The target is a cupin from an unclassified Leptolyngbya.

Target sequence: MKRPLLSIIPNQTVNHPFGYQYIQLICNRWLEILILAWKAGIGSRPHNHHLSINFTHVLSGQLLERKYCLSRGQLMVVSEKVIHQGQWTWTSPNEIHELVSLDDAARTLHFYFPGRLSLNSKQAS

Starting binder: MEIIRIILAVVVALVAYPGESPYAAIERGLRVTRAGRRLLRRYKRREREIQRVVNRDYGNEGIPQP

In silico complex, binder last:
Amino acid sequence: MKRPLLSIIPNQTVNHPFGYQYIQLICNRWLEILILAWKAGIGSRPHNHHLSINFTHVLSGQLLERKYCLSRGQLMVVSEKVIHQGQWTWTSPNEIHELVSLDDAARTLHFYFPGRLSLNSKQAS
Amino acid sequence: MEIIRIILAVVVALVAYPGESPYAAIERGLRVTRAGRRLLRRYKRREREIQRVVNRDYGNEGIPQP
């Protein structure tokens, strides 16, 4: 099996090291779309989205979202809320958050504005 | 008005450099004024500190996340 990374048509599920899975549906300079699958209790870790704004929709299950501020070299929780099936949450640029799936498996749809992964390939030069 | 100058510069950068990411256009626009350059410097400093802390305390290692 020599070609796990190159598929022209099928989006391949990636097993994220933190325990959730994702598929990148779209990525161009203006827009990135992911779909994530979470087993119960699995979460991301605190992170930001740089200059991109993120919108996240819960397709099934429910997740806890924690948002953080950076204070004196440490992250401090500034809000927690549960995002239920059918609801949205969003982050502004540079905002720090994490998502944790609760008692059920969850699936989420994520939009990033801008996306830029394919357009940042100038490093090859 | 400084905000208008920044917006115009971003639009010009999007047209002039279509191969660059929208992040680069935003940065070019901010650089046209002193206030914008200060904001960009503060943003980049905060960004570096965020990445340092999340990597140190949570092991993120630059992996994309929701």

All structures and binding outcomes here are computed predictions, not measurements.

## Variant 1

With E to N at position 47, in the binder's third helix, the predicted interaction is preserved. Asparagine keeps glutamate's hydrogen bonds to target N48 and H50, so the charge appears dispensable. The starting binder remains the template.

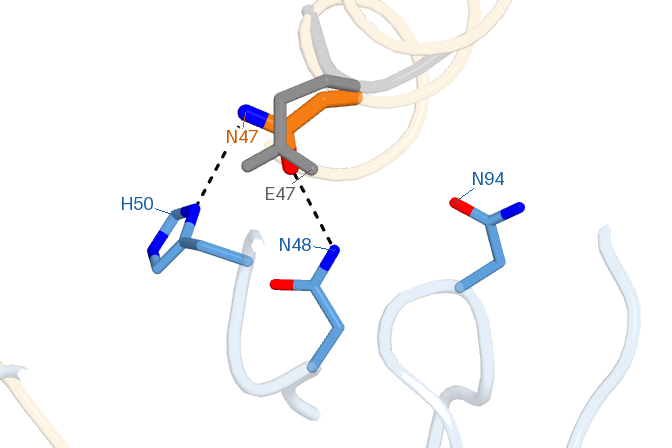
E to N at position 47 beside target N48, H50 and N94, with the old side chain gray, the new one orange and target residues blue. Here and below, any dashes link polar atoms that lie close in one sampled model; the text follows the consensus of the predictions, so the two can differ.

## Variant 2

Introducing Y to V at position 17 should leave predicted binding intact. Both side chains only graze target R29 from this binder loop, so the ring probably contributes little. The template stays.

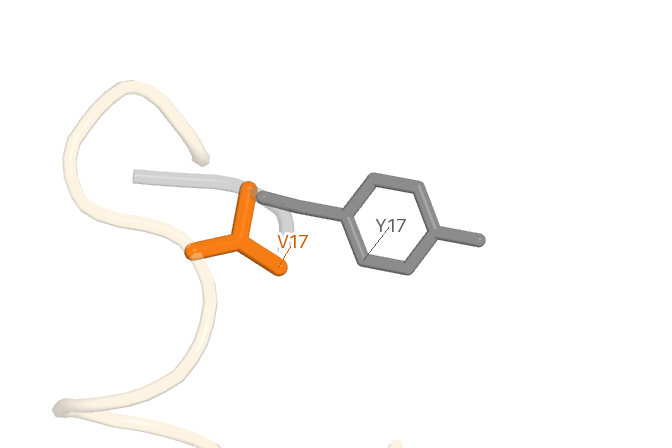
Y to V at position 17, with no target residue near enough to draw.

## Variant 3

Combining E to Q at position 47 with N to Q at position 60 yields a weaker predicted grip. Both glutamines keep the old hydrogen bonds, while Q47 also reaches target N94 and Q60, in the binder's tail, meets target F18. However, binder Y23, Q51 and Y58 lose contacts with target H50, N48 and R45, respectively, which may outweigh the gains. Neither substitution is kept.

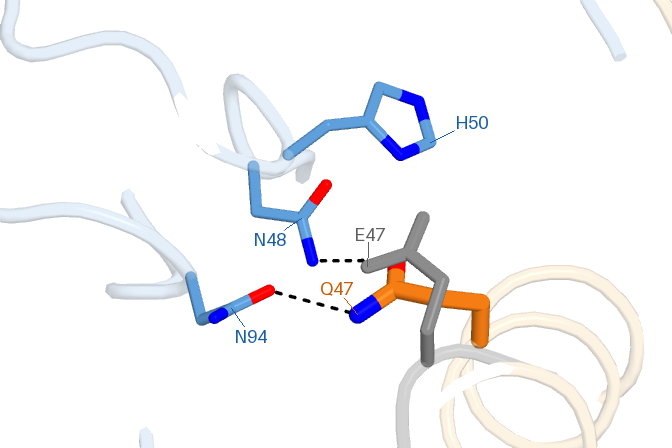
E to Q at position 47, with target N48, H50 and N94.

## Variant 4

Together, P to E at position 18 and R to Y at position 56 weaken predicted binding. The binder loses backbone-mediated hydrogen bonds from loop residue 18 to target R29 and from third-helix residue 56 to target G73. Neither replacement finds a lasting contact, so either could be responsible, and both are dropped.

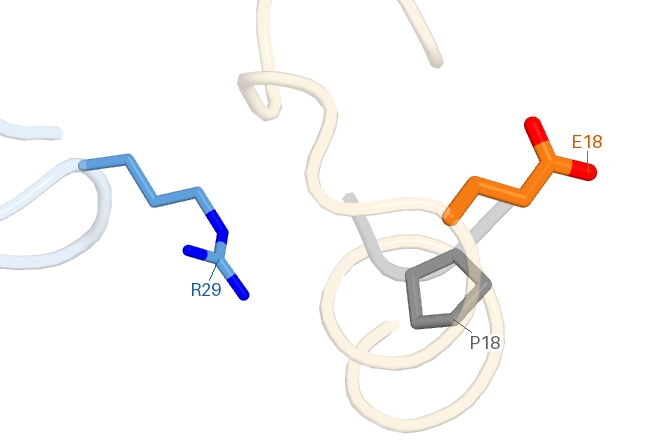
P to E at position 18, with target R29.

## Variant 5

Pairing Y to M at position 23 with E to N at position 47 is predicted to weaken binding. In the binder's second helix, methionine still rests against target H50 and L51, but loses tyrosine's hydrogen bonds to S52 and its contact with P114. Since N47 alone is tolerated, the missing tyrosine is the likely cause. The template stands.

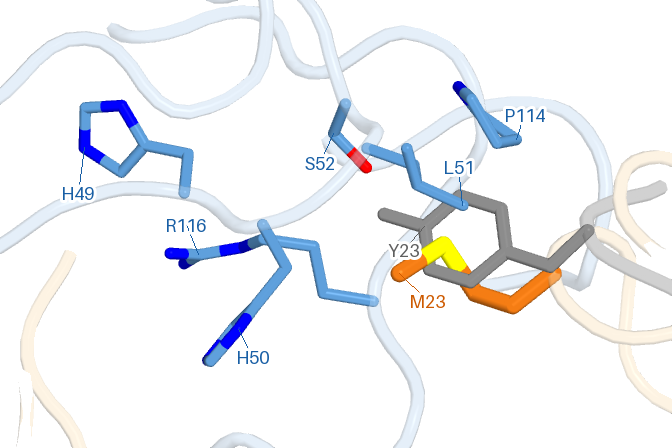
Y to M at position 23, with target H49 to S52, P114 and R116.

## Variant 6

In the variant with P to W at position 18, the modelled interaction is weakened. Binder residues 18 and 20 lose their backbone hydrogen bonds to target R29, and binder L14 leaves target W30. Proline's rigid ring may shape this loop in a way that neither tryptophan nor glutamate can. P18 is retained.

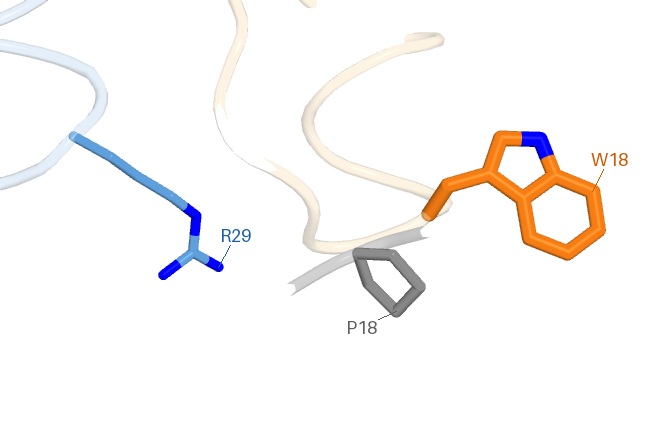
P to W at position 18, with target R29.

## Variant 7

Introducing I to R at position 63 raises predicted binding. Isoleucine lies against target H16 and P17, whereas arginine holds only P17, and the binder's terminal P66 gains a backbone hydrogen bond to target Y112. A polar residue may let the tail settle better, though the local contacts do not explain the gain. This variant becomes the template.

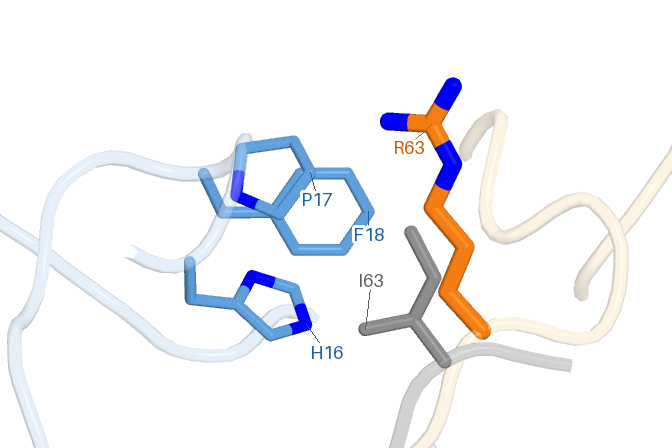
I to R at position 63, with target H16, P17 and F18.

## Variant 8

Combining L to F at position 14 with P to R at position 64 yields a firmer predicted grip. In the first helix, F14 keeps leucine's contacts with target R29 and W30, perhaps covering them better with its ring. R64 keeps the backbone hydrogen bond to target H16 and trades contact with L119 for R116 and N120, bonding to the R116 backbone despite their like charges. Credit cannot be divided, and both substitutions enter the template.

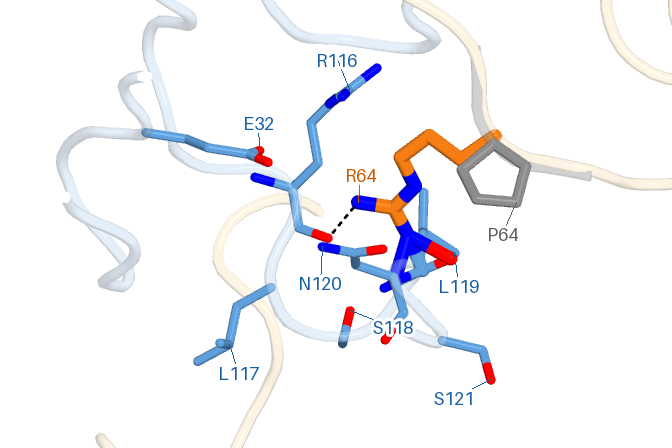
P to R at position 64, with target E32 and R116 to S121.

## Variant 9

Together, E to P at position 20 and E to N at position 47 sharply weaken predicted binding. Both positions keep their hydrogen bonds, but binder F14 and P18 lose theirs to target R29. Given the earlier tolerance of N47, proline probably distorts the loop that holds R29. Neither is adopted.

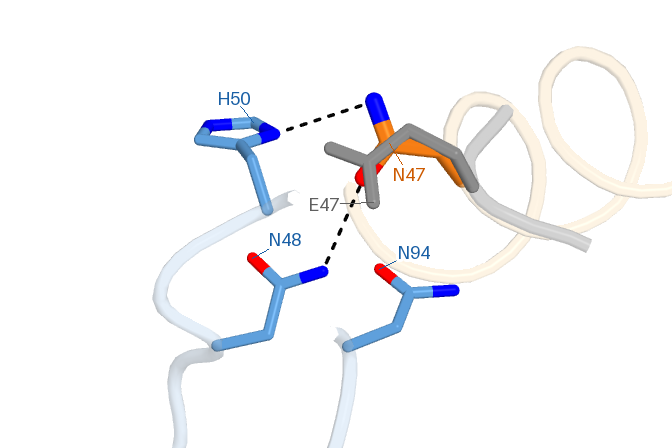
E to N at position 47, with target N48, H50 and N94.

## Variant 10

Pairing Y to M at position 23 with V to L at position 54 is predicted to weaken binding greatly. In the third helix, L54 settles against target P46, which valine only brushes. M23, however, gives up hydrogen bonds to target H49 and S52 and contact with P114, the likelier source of the drop. The template is unchanged.

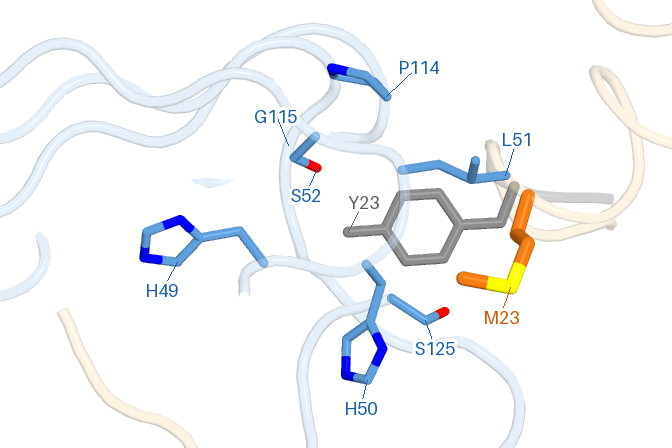
Y to M at position 23, with target H49 to S52, P114, G115 and S125.

## Variant 11

With Y to M at position 23 alone, the modelled interaction is greatly weakened. Of tyrosine's partners on the target, H49 to S52 and P114, methionine keeps only L51. This substitution suffices for a large loss, suggesting that the site wants a ring bearing a hydroxyl. Y23 stays.

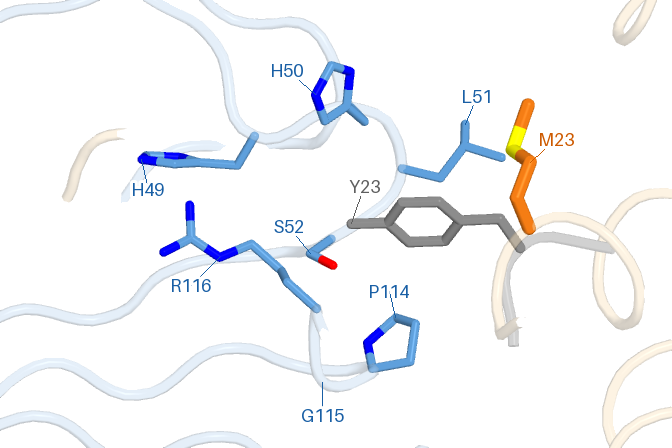
Y to M at position 23, with target H49 to S52 and P114 to R116.

## Variant 12

Introducing E to N at position 47 into the current template leaves predicted binding intact. The hydrogen bonds to target N48 and H50 again survive, which further implicates the proline in variant 9. The template keeps E47.

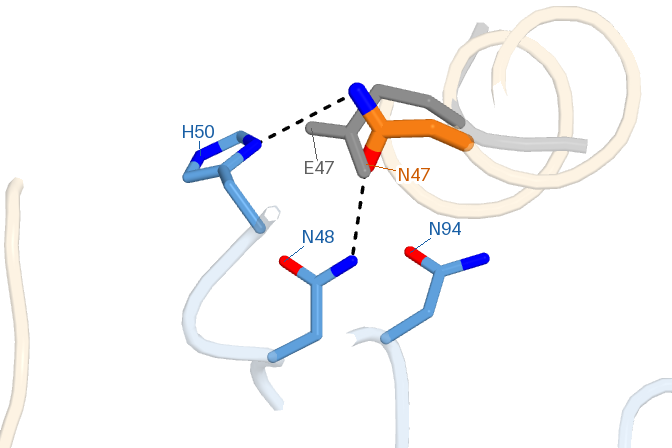
E to N at position 47, with target N48, H50 and N94.

## Variant 13

Substituting R to H at position 63 yields about the same predicted grip. Histidine keeps the template's contacts with target H16 and P17 and adds F18 and K122, to no evident benefit. Polarity may matter more here than arginine's particular shape or charge. R63 remains.

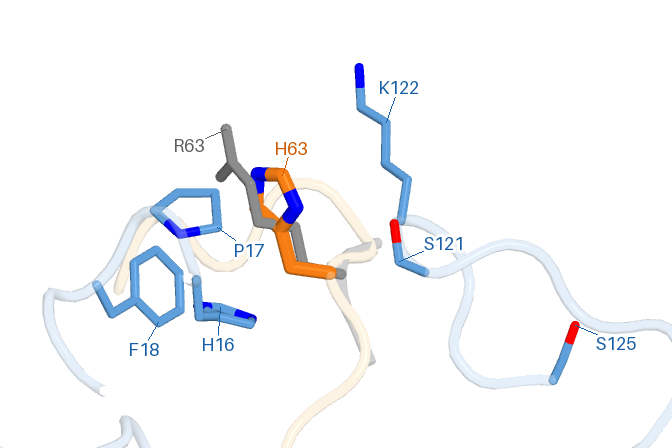
R to H at position 63, with target H16 to F18, S121, K122 and S125.

## Variant 14

Together, Y to M at position 23 and R to P at position 64 severely weaken predicted binding. M23 again holds only target L51, while P64 keeps the backbone bond to target H16 but loses R116 and N120. Because M23 alone causes a large drop, this says little about position 64. Both are discarded.

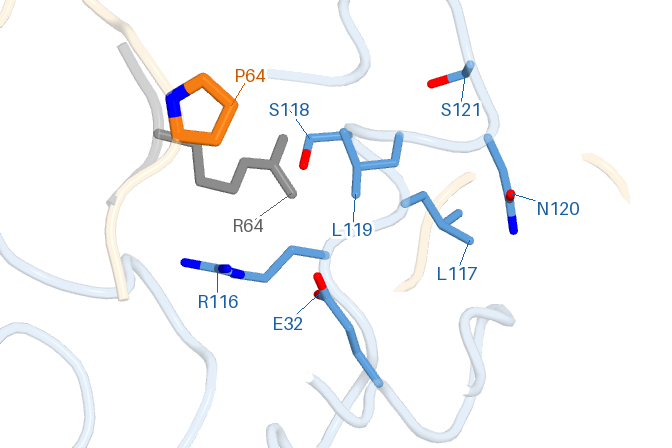
R to P at position 64, with target E32 and R116 to S121.

## Variant 15

Pairing F to V at position 14 with G to W at position 59 is predicted to weaken binding greatly. The short valine loses phenylalanine's hold on target R29 and W30, while tryptophan, like glycine, only skims target F18 and R45. Lost packing at position 14 is plausible as the cause, but replacing a flexible glycine could also strain the tail. The template stands.

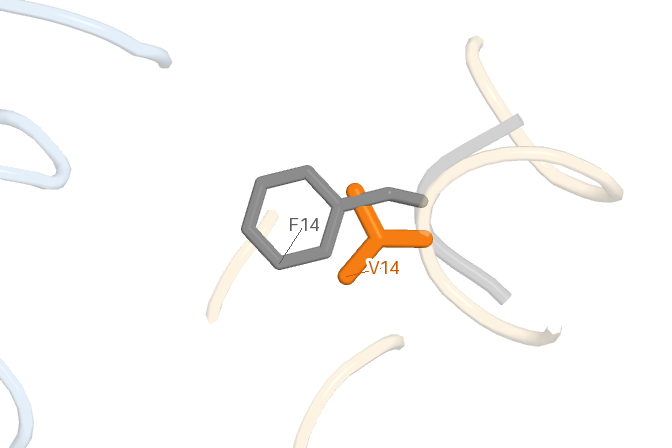
F to V at position 14, with the old binder laid onto the new pose and no target residue near enough to draw.

## Variant 16

With Q to D at position 51 and R to F at position 56, the modelled interaction is weakened. These third-helix positions lose their hydrogen bonds to target N48 and G73, respectively, and binder Y58 and N60 also lose contacts. Aspartate may be too short, and phenylalanine's ring has no hydrogen-bond donor, but their effects are not separated. Neither is kept.

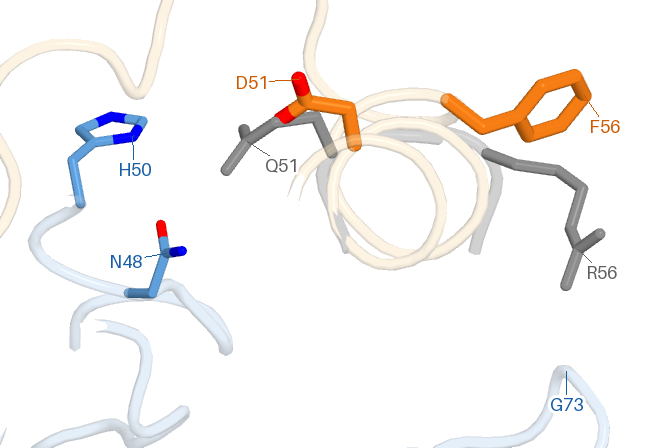
Q to D at position 51 and R to F at position 56, with target N48, H50 and G73.

## Variant 17

Introducing R to S at position 64 leaves predicted binding about the same. Serine keeps the backbone bond to target H16 and sheds the contacts with R116 and N120. Arginine's side chain thus seems unnecessary, so the gain in variant 8 may come from F14 or from removing proline. The template keeps R64.

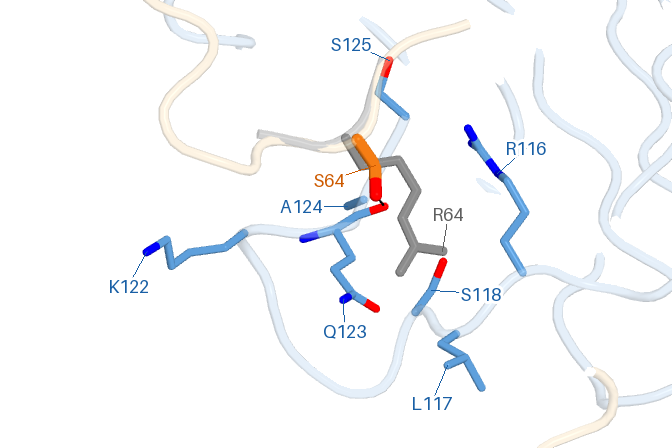
R to S at position 64, with target R116 to S118 and K122 to S125.

## Variant 18

Combining Y to W at position 23 with N to W at position 60 yields a much weaker predicted grip. W23 touches target L51 and P114 but lacks tyrosine's hydrogen bonds. W60 trades a hydrogen bond to the target's P46 backbone for packing against H16 and F18. Aromatic bulk seems a poor replacement for these polar contacts, though either substitution could dominate. Both are dropped.

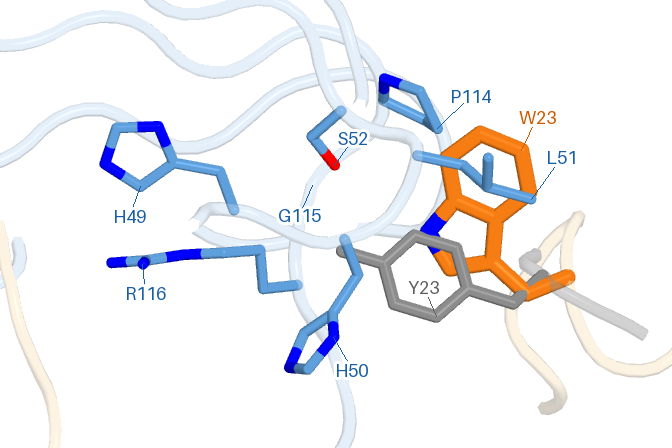
Y to W at position 23, with target H49 to S52 and P114 to R116.

## Variant 19

Substituting Y to D at position 23 sharply weakens predicted binding. Aspartate touches only target L51, and binder F14, Y17 and P18 lose contacts with target R29. Polarity without tyrosine's reach and ring appears insufficient, and the template stays.

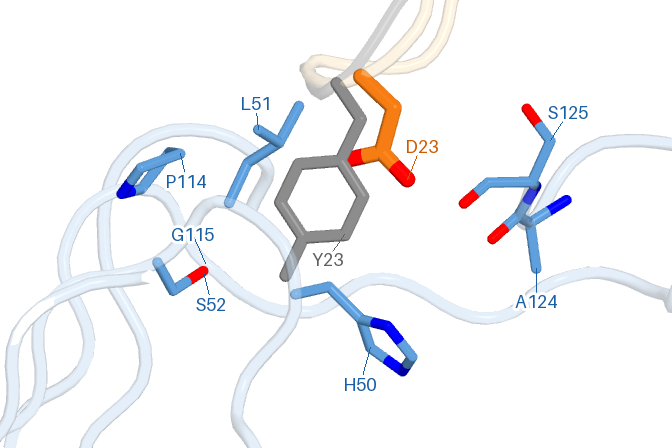
Y to D at position 23, with target H50 to S52, P114, G115, A124 and S125.

## Final design

The best design is variant 8, carrying L to F at position 14, I to R at position 63 and P to R at position 64. It is predicted to bind far better than the starting binder, with a confidently modelled interface.

Final binder: MEIIRIILAVVVAFVAYPGESPYAAIERGLRVTRAGRRLLRRYKRREREIQRVVNRDYGNEGRRQP

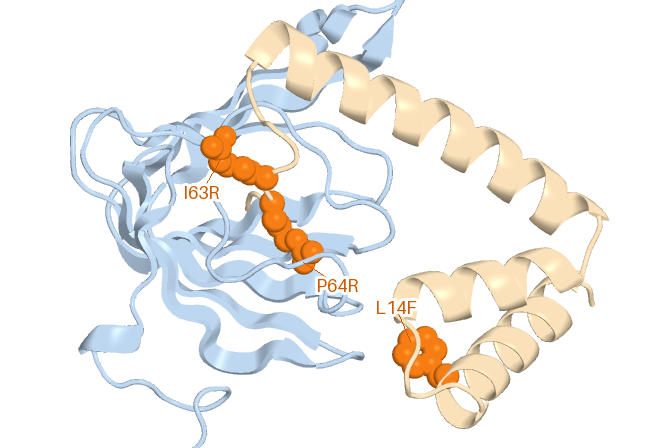
The final complex, with the target pale blue, the binder pale orange and side chains that differ from the start as orange spheres.

## What the target wants

The predictions most clearly favor tyrosine at binder position 23, packing against target H50, L51 and P114 while hydrogen bonding to H49 and S52. Every variant replacing it fares worse. They also favor a large hydrophobic residue at position 14, against target R29 and W30, and a following loop whose backbone holds R29. Keep P18 there, and avoid proline at position 20.

Along the third helix, position 47 accepts glutamate or asparagine for bonding to target N48 and H50. Q51, R56 and the nearby N60 are worth preserving as hydrogen-bonding residues, although they are changed only in paired substitutions. Binder I50, V53 and Y58, none of them varied, cover target I96, L70 and L75.

In the tail, the predictions favor arginine or histidine at position 63 and accept arginine or serine at 64, whose backbone bonds to target H16. The terminal P66, also unvaried, nestles among target Y20, L36, W38 and H110. Avoid trading hydrogen bonds for bulk: no variant that introduces tryptophan matches its template's predicted binding.